Mutations in a nanobody designed against an archaeal hydrolase

The target is L-2-amino-thiazoline-4-carboxylic acid hydrolase from Archaea.

Target sequence: MDYTDNIQLGIMKTKETQIKSGEECKDLIRFLGAYDAAILGLAAQAILDKYGEDGYNTIKNAMYRKGELDAKELKEHGVTFKSFREFGMFFGSSLNGVVNSIISPKQKMEIVSENEVVLTHTDCIRCREWGKLGLSNEMAMKLCDLYFGSFEAYLREIFPDIRVVKEKLIPRGDDVCRIVFRK

Starting nanobody, numbered sequentially along the chain: QVQLVESGGGLVQAGDSLRLACAASGITFDNVLIGWFRQAPGKEREYIARIFVFNGSTYYADSVKGRYTISRDNAKNTAYLQMNSLKPEDTANYYCAAKIVIPGLGAVAFIDYWGQGTQVTVSS

Modelled complex:
């Protein structure tokens, strides 16, 4: 029996079933990170231009709600943590930690104490994309606030007294992004 | 490619114990919730137990609480369902499922995978 498929099916299956190399998978993640950043960045800039800070704050509130919904969904599925340190260990080892290390190359997570985790990175695909689109560093700062605001809302659903401090940010002119999560 | 393979099913007598295994491959085992479901002929699938592999946190349905224990062995990428004091009503096809947890900073998402099932038959 000849298992050779017709050329049309073979071509489609070859493209869909080709095993992406590790580097091709990383490139796809980089593309999606840039794509996500472009959509939010241009939409948020347009809203800020037309409606000012009231428009921006509406977006910010929506991002907070997303963080809250995400954390509630984790809890509903029984994903719970006994401590902030345990959460930090899980977050860093998860697929989200892997994706973040590709979007923010050379990201480093340091568990400083039971109550403090520090993330640092020297590069960010999102910040690069905003620059390519001609968005100002001031706008890049506002966009960073949207992403970290959502994550802060998410964390507060799990740990009500958590604080997120953006000590250093590349769009602010720093050589690194340094984000401190303090309980 | 993600695969879940159940094993350990079979025919036992009422009062016996049985241990099911769910062997996972193609995933990072620490990042998952492993659930066990069962389906008796002509009945709806029942969610019976779950373990968050990362920290061992568990859930049990009332129908099996106290009789069943879910556990994991991270070195083998395997979750186990220990079933004690088996009853004829426990006769079913038992399925494991894995839910990959993506815990935030951009998106929370859950990606579901299912095993093929293993039959457990409990005779009087």
């Amino acid at each position: 029996m000849d298992y050779t498929d017709n050329i049309q099916l073979g071509i489609m299956k070859t493209k869909e079933t080709q095993i992406k190399s590790g580097e091709e998978c990383k490139d796809l993640i980089r593309f999606l990170g840039a794509y996500d950043a472009a959509i939010l960045g241009l939409a948020a800039q347009a809203i800020l231009d037309k409606y000012g800070e009231d428009g921006y704050n509406t977006i910010k509130n929506a991002m907070y709600r997303k963080g809250e919904l995400d954390a509630k969904e984790l809890k509903e599925h029984g994903v719970t943590f006994k401590s902030f340190r345990e959460f930090g260990m899980f977050f860093g080892s998860s697929l989200n930690g892997v994706v973040n290390s590709i979007i923010s190359p050379k990201q480093k997570m340091e568990i400083v104490s039971e109550n403090e985790v520090v993330l640092t990175h020297t590069d960010c695909i999102r910040c690069r994309e905003w620059g390519k689109l001609g968005l100002s560093n001031e706008m890049a700062m506002k966009l960073c606030d949207l992403y970290f605001g959502s994550f802060e809302a998410y964390l507060r659903e799990i740990f009500p007294d958590i604080r997120v401090v953006k000590e250093k940010l590349i769009p602010r002119g720093d050589d690194v992004c340094r984000i401190v999560f303090r309980k | 490619q993600v695969q879940l393979v159940e094993s350990g099913g079979g025919l036992v007598q009422a009062g016996d114990s049985l241990r099911l295994a769910c062997a996972a491959s193609g995933i990072t085992f620490d990042n998952v919730l492993i659930g066990w479901f069962r389906q008796a002929p002509g009945k709806e699938r029942e969610y019976i137990a779950r373990i968050f592999v990362f920290n061992g946190s568990t859930y049990y349905a009332d129908s099996v609480k106290g009789r069943y224990t879910i556990s994991r062995d991270n070195a083998k990428n395997t979750a186990y369902l220990q079933m004690n004091s088996l009853k004829p009503e426990d006769t079913a096809n038992y399925y494991c499922a894995a839910k990959i947890v993506i815990p935030g900073l951009g998106a929370v998402a859950f990606i579901d995978y299912w095993g093929q099932g293993t039959q457990v038959t409990v005779s009087s």

All structures and binding outcomes here are computed predictions, and none is measured.

1. The first variant carries L33K. In the starting design, which serves as the parent, CDR1 residue Leu33 rests against His77 and Val79 of the target. The mutation is predicted to destabilize the complex severely. No reliable binding pose emerges, so the lysine's contacts are unknown. A charged side chain probably suits this partly nonpolar patch poorly.

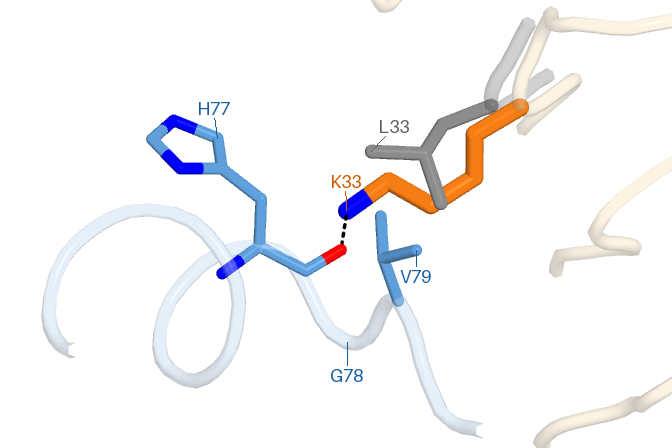
L33K near target His77, Gly78 and Val79, with the old side chain in gray, the new one in orange and target residues in blue. In every panel, a dashed line is a polar contact in that particular model; some don't hold up in repeat predictions, and the text doesn't count them.

2. In D30S+V101K, the nanobody loses Asp30 of CDR1, which only grazes target Phe90, and Val101 of CDR3, which packs against target Val79 and Phe90. A large destabilization is predicted, again without a dependable pose. Burying a lysine among hydrophobic residues is the likelier cause, although the two mutations are not separated.

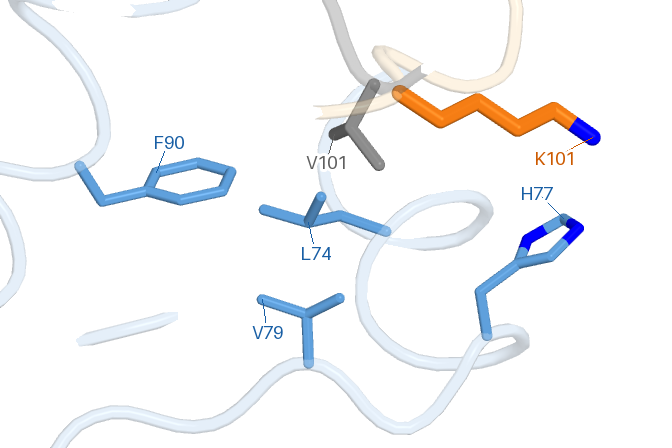
V101K with target Leu74, His77, Val79 and Phe90.

3. F54G removes a CDR2 ring that lies against Glu86, Met89 and Phe90 on a target helix. The variant is predicted to destabilize the complex, and its position on the target is uncertain. Glycine offers no side chain to cover these residues and may also make the loop more flexible.

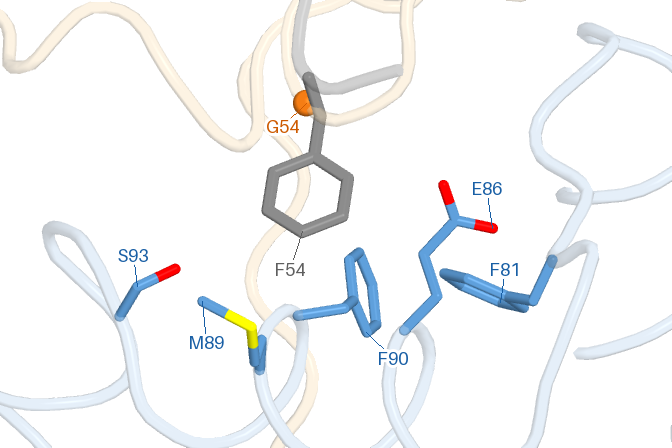
F54G with target Glu86, Met89 and Phe90.

4. G106S adds a small polar side chain in CDR3, where the glycine backbone hydrogen-bonds to target Lys66. Predicted stability is essentially unchanged, and the parent is retained. The serine keeps the backbone bond and adds a hydrogen bond to target Arg126. That bond may do little more than replace the ones both groups would make with water.

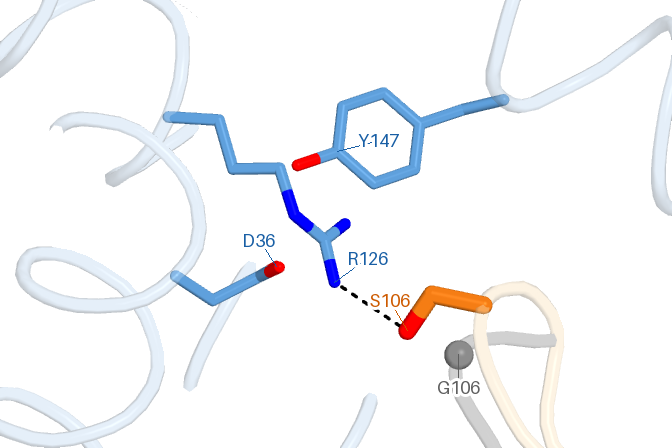
G106S with target Asp36, Arg126 and Tyr147.

5. L33M+F110V alters two nanobody residues that meet target His77. Leu33 also touches target Val79, while Phe110 in CDR3 lies along the target's helical Glu73 and Leu74. Together the mutations are predicted to destabilize the complex, and no convincing pose is found. Valine may be too short to reach the helix, or flexible methionine may fit less snugly than leucine; either could be responsible.

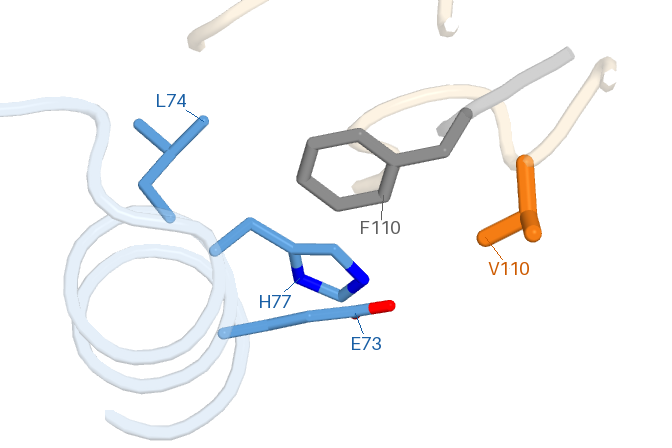
F110V, overlaid on the parent's pose, with target Glu73, Leu74 and His77.

6. F54L places an aliphatic side chain at the CDR2 position that covers target Glu86, Met89 and Phe90. The predicted stability of the complex stays about level, and the parent stands. Leu54 touches only Phe90, and nanobody residues 52, 101 and 102 each lose a contact. Meanwhile, nanobody Asp30 gains a hydrogen bond to target Ser94, and Asn31 gains bonds to target Ser93 and the Phe90 backbone. Taken with F54G, this suggests that position 54 needs hydrophobic bulk but not necessarily a ring.

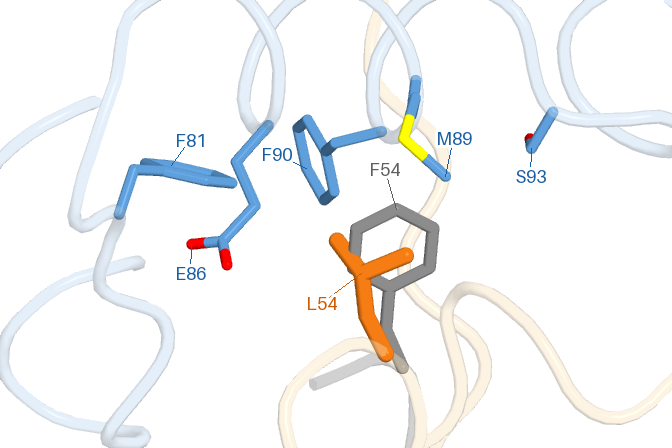
F54L with target Phe81, Glu86, Met89 and Phe90.

7. N31I replaces a polar CDR1 residue that sits against Ser94 in a target loop. The prediction is a destabilized complex with no well-defined pose. A branched, nonpolar side chain may be a poor neighbor for this polar stretch, although there are no contacts to confirm it.

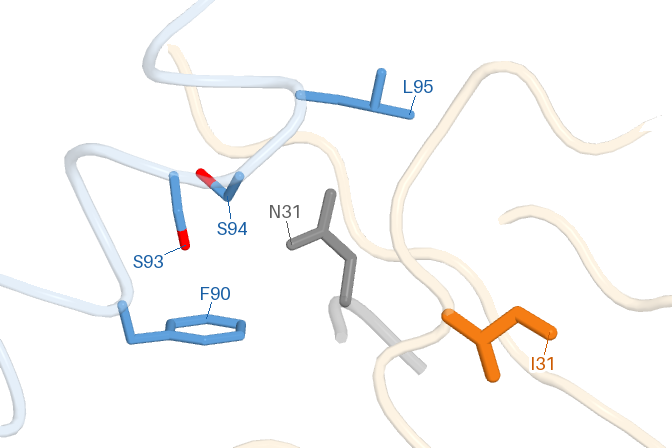
N31I, overlaid on the parent's pose, with target Phe90, Ser93, Ser94 and Leu95.

8. P103I+L105I changes two CDR3 residues. Pro103 contacts target Phe90, Phe91, Ser94 and Asn96, and its backbone hydrogen-bonds to target Tyr154. Leu105 contacts target Phe91 and Phe151. The pair is predicted to stabilize the complex greatly, and this variant becomes the parent. Ile103 packs among target Leu74, Phe87, Phe90, Phe91 and Tyr154, with backbone bonds to target Asn96 and Asn100. Ile105 reaches target Phe91, Tyr147, Phe148 and Phe151, with a backbone bond to target Arg126. Elsewhere, nanobody Thr28 and Asn31 meet target Leu95, and nanobody Arg50 bonds to the target's His77 backbone. The isoleucines appear to fill an aromatic pocket more completely, and removing proline frees a backbone NH, but neither mutation can be credited alone.

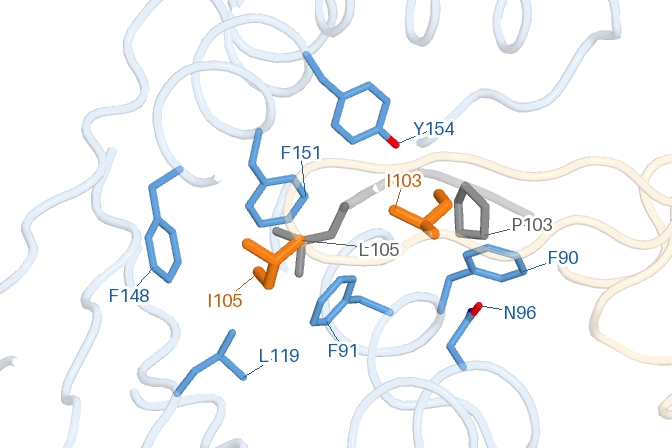
P103I+L105I with target Phe90, Phe91, Asn96, Phe148, Phe151 and Tyr154.

9. N31I is now applied to the new parent, in which nanobody Asn31 touches target Phe90 and Leu95. Despite these hydrophobic neighbors, the mutation is predicted to destabilize the complex. Ile31 makes no persistent contact with the target. Nanobody Asp30 engages target Ser94 and Leu95 instead, while Thr28, Val101 and Phe110 of the nanobody each lose a contact. The results in both backgrounds suggest that asparagine helps CDR1 settle at this edge of the site.

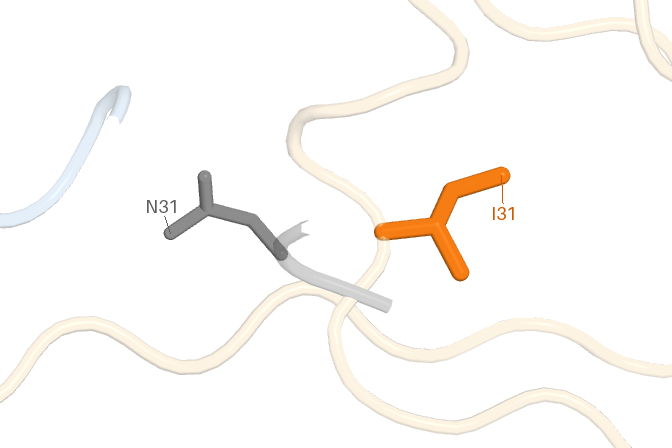
N31I, with the parent overlaid on the variant's pose and no target residue near enough to draw.

10. K99F+F110M exchanges two CDR3 residues: Lys99, which touches target His77, and Phe110, which spans target Glu73, Leu74 and His77. The pair is predicted to be roughly neutral for stability and is not carried forward. Phe99 keeps the His77 contact, and Met110 keeps Leu74 and His77 but not Glu73. Nanobody Asp30 and Asn31 bond to target Ser94, while nanobody Thr28 leaves target Leu95. Both positions may tolerate other nonpolar side chains, or their effects may cancel.

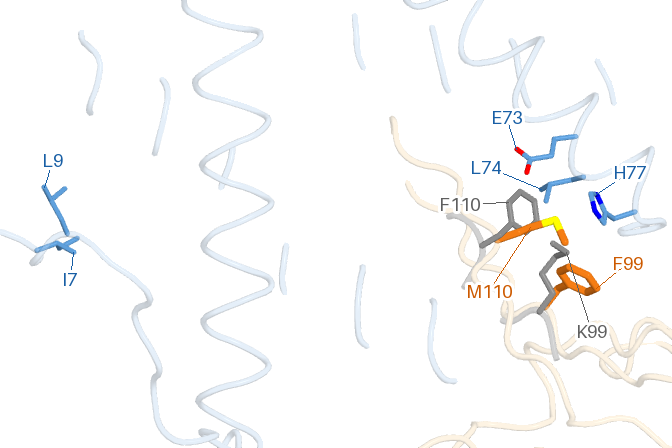
K99F+F110M with target Glu73, Leu74 and His77.

11. N55Q+I105Y enlarges two nanobody side chains. Asn55 in CDR2 hydrogen-bonds to target Glu86 and the Thr80 backbone, and Ile105 sits among target Phe91, Tyr147, Phe148 and Phe151. Destabilization of the complex is predicted. Gln55 loses both hydrogen bonds and rests on target Lys82. Tyr105 gains target Leu119 and a bond to target Gln107, but gives up Tyr147 and the backbone bond to target Arg126. Either residue may be too long to preserve the parent's geometry.

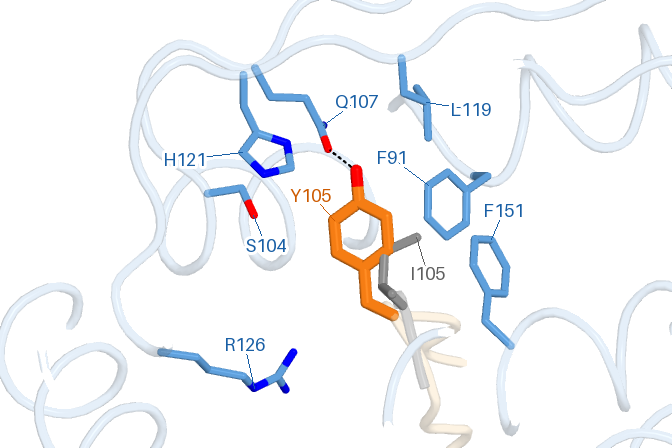
I105Y with target Phe91, Gln107, Leu119, Arg126 and Phe151.

12. I105D puts a carboxylate in place of the CDR3 isoleucine that touches four target aromatics and bonds through its backbone to target Arg126. This variant is predicted to destabilize the complex. Asp105 forms a salt bridge with Arg126 and hydrogen bonds to target Asn100 and Ser104, but of the four rings it retains only Phe148. The added polar contacts apparently cannot repay the lost packing and the cost of burying a charge.

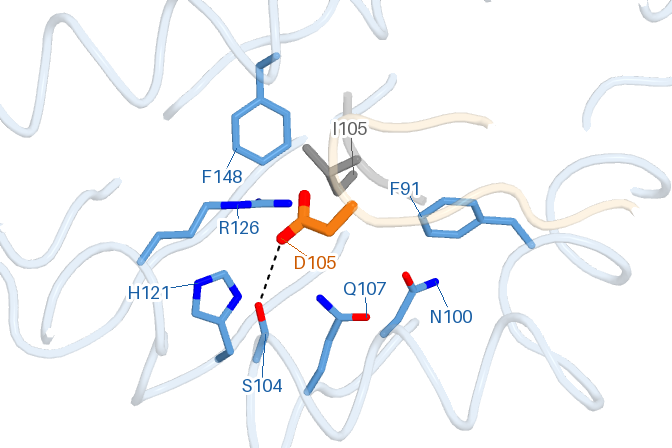
I105D with target Phe91, Asn100, Ser104, Arg126 and Phe148.

13. G106K introduces a long, positive side chain at the CDR3 glycine whose backbone bonds to target Lys66. The complex is predicted to be destabilized. Lys106 forms a salt bridge with target Asp36 and leans on target Tyr147, but the Lys66 bond disappears, as does the backbone bond from nanobody Ile103 to target Asn100. Accommodating the lysine probably shifts the loop, which the smaller serine seems not to do.

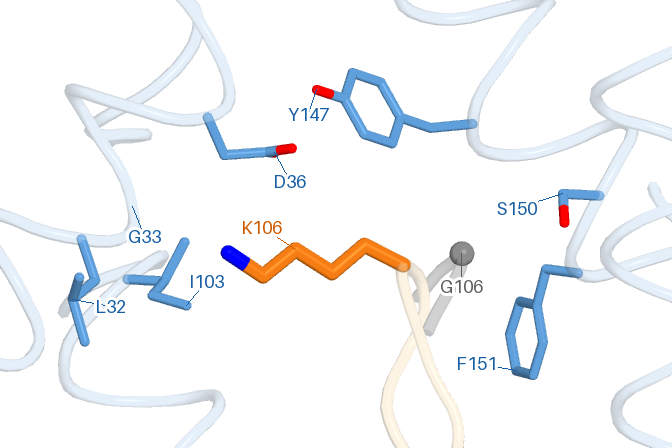
G106K with target Asp36, Tyr147 and Phe151.

14. G106Y+F110D pairs a ring at the same glycine, the partner of target Lys66, with an acid in place of nanobody Phe110, which covers target Glu73, Leu74 and His77. The combination is predicted to destabilize the complex. Tyr106 contacts the target's Ile103, Arg126 and Tyr147 and bonds to its Ser104, but the bonds from the nanobody's position 106 to Lys66 and position 103 to Asn100 are lost. Asp110 gives up the helix packing and lies close to the like charge of Glu73. Crowding and repulsion may both contribute.

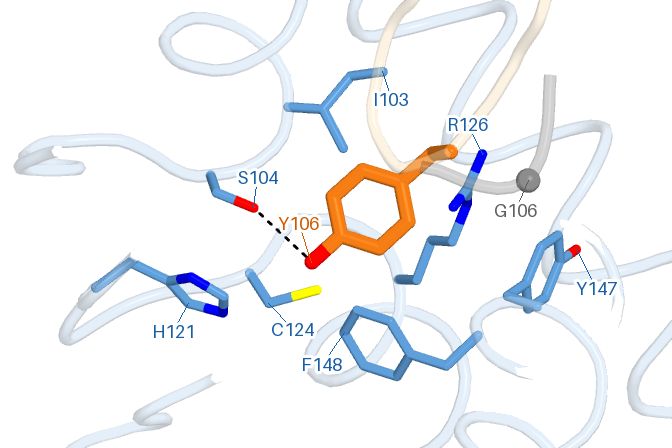
G106Y with target Ile103, Ser104, Arg126 and Tyr147.

15. F110L substitutes a smaller hydrophobic residue for the CDR3 ring that lies against target Glu73, Leu74 and His77. The mutation is predicted to stabilize the complex and is adopted. Leu110 keeps all three contacts, and nanobody Asp30 gains a hydrogen bond to target Ser94. That bond also occurs in neutral and destabilizing variants, so the contacts do not readily explain the gain. Leucine may simply fit the helix surface more comfortably.

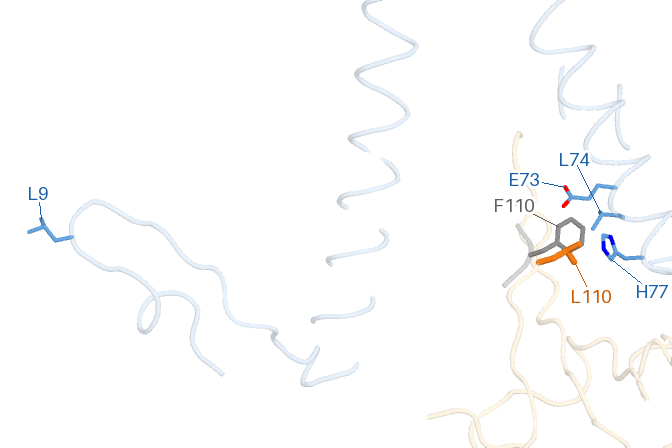
F110L with target Glu73, Leu74 and His77.

The best design overall carries P103I+L105I+F110L. It is predicted to form a much more stable complex than the starting nanobody, and its modelled interface is of moderate confidence.

Final nanobody sequence: QVQLVESGGGLVQAGDSLRLACAASGITFDNVLIGWFRQAPGKEREYIARIFVFNGSTYYADSVKGRYTISRDNAKNTAYLQMNSLKPEDTANYYCAAKIVIIGIGAVALIDYWGQGTQVTVSS

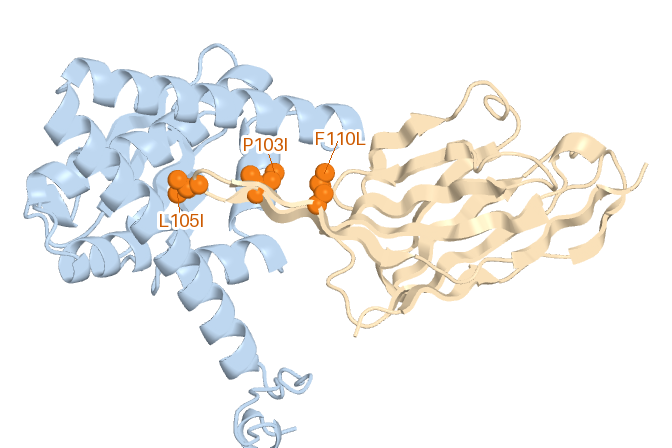
The final complex, with the target in pale blue, the nanobody in pale orange and the mutated side chains as orange spheres.

Against this target, the predictions favor a hydrophobic CDR3 secured by backbone hydrogen bonds. Isoleucines at nanobody positions 103 and 105 together fill the pocket lined by target Phe87, Phe90, Phe91, Tyr147, Phe148, Phe151 and Tyr154. Position 106 does best with glycine or serine, which preserve the bond to target Lys66, and leucine is preferred at 110, against the Glu73–His77 helix.

Around this core, the favored design keeps nonpolar Leu33, Phe52 and Val101 against target Val79, and phenylalanine at 54 against target Phe90, where leucine is also tolerated. It retains asparagines at 31 and 55 for the polar edges of the site. The predictions argue against charge at nanobody positions 33 and 105, and probably at 101 and 110, as well as against isoleucine at 31, glycine at 54 and large side chains at 106. New salt bridges give no predicted advantage here when they come at the cost of hydrophobic packing or backbone bonds.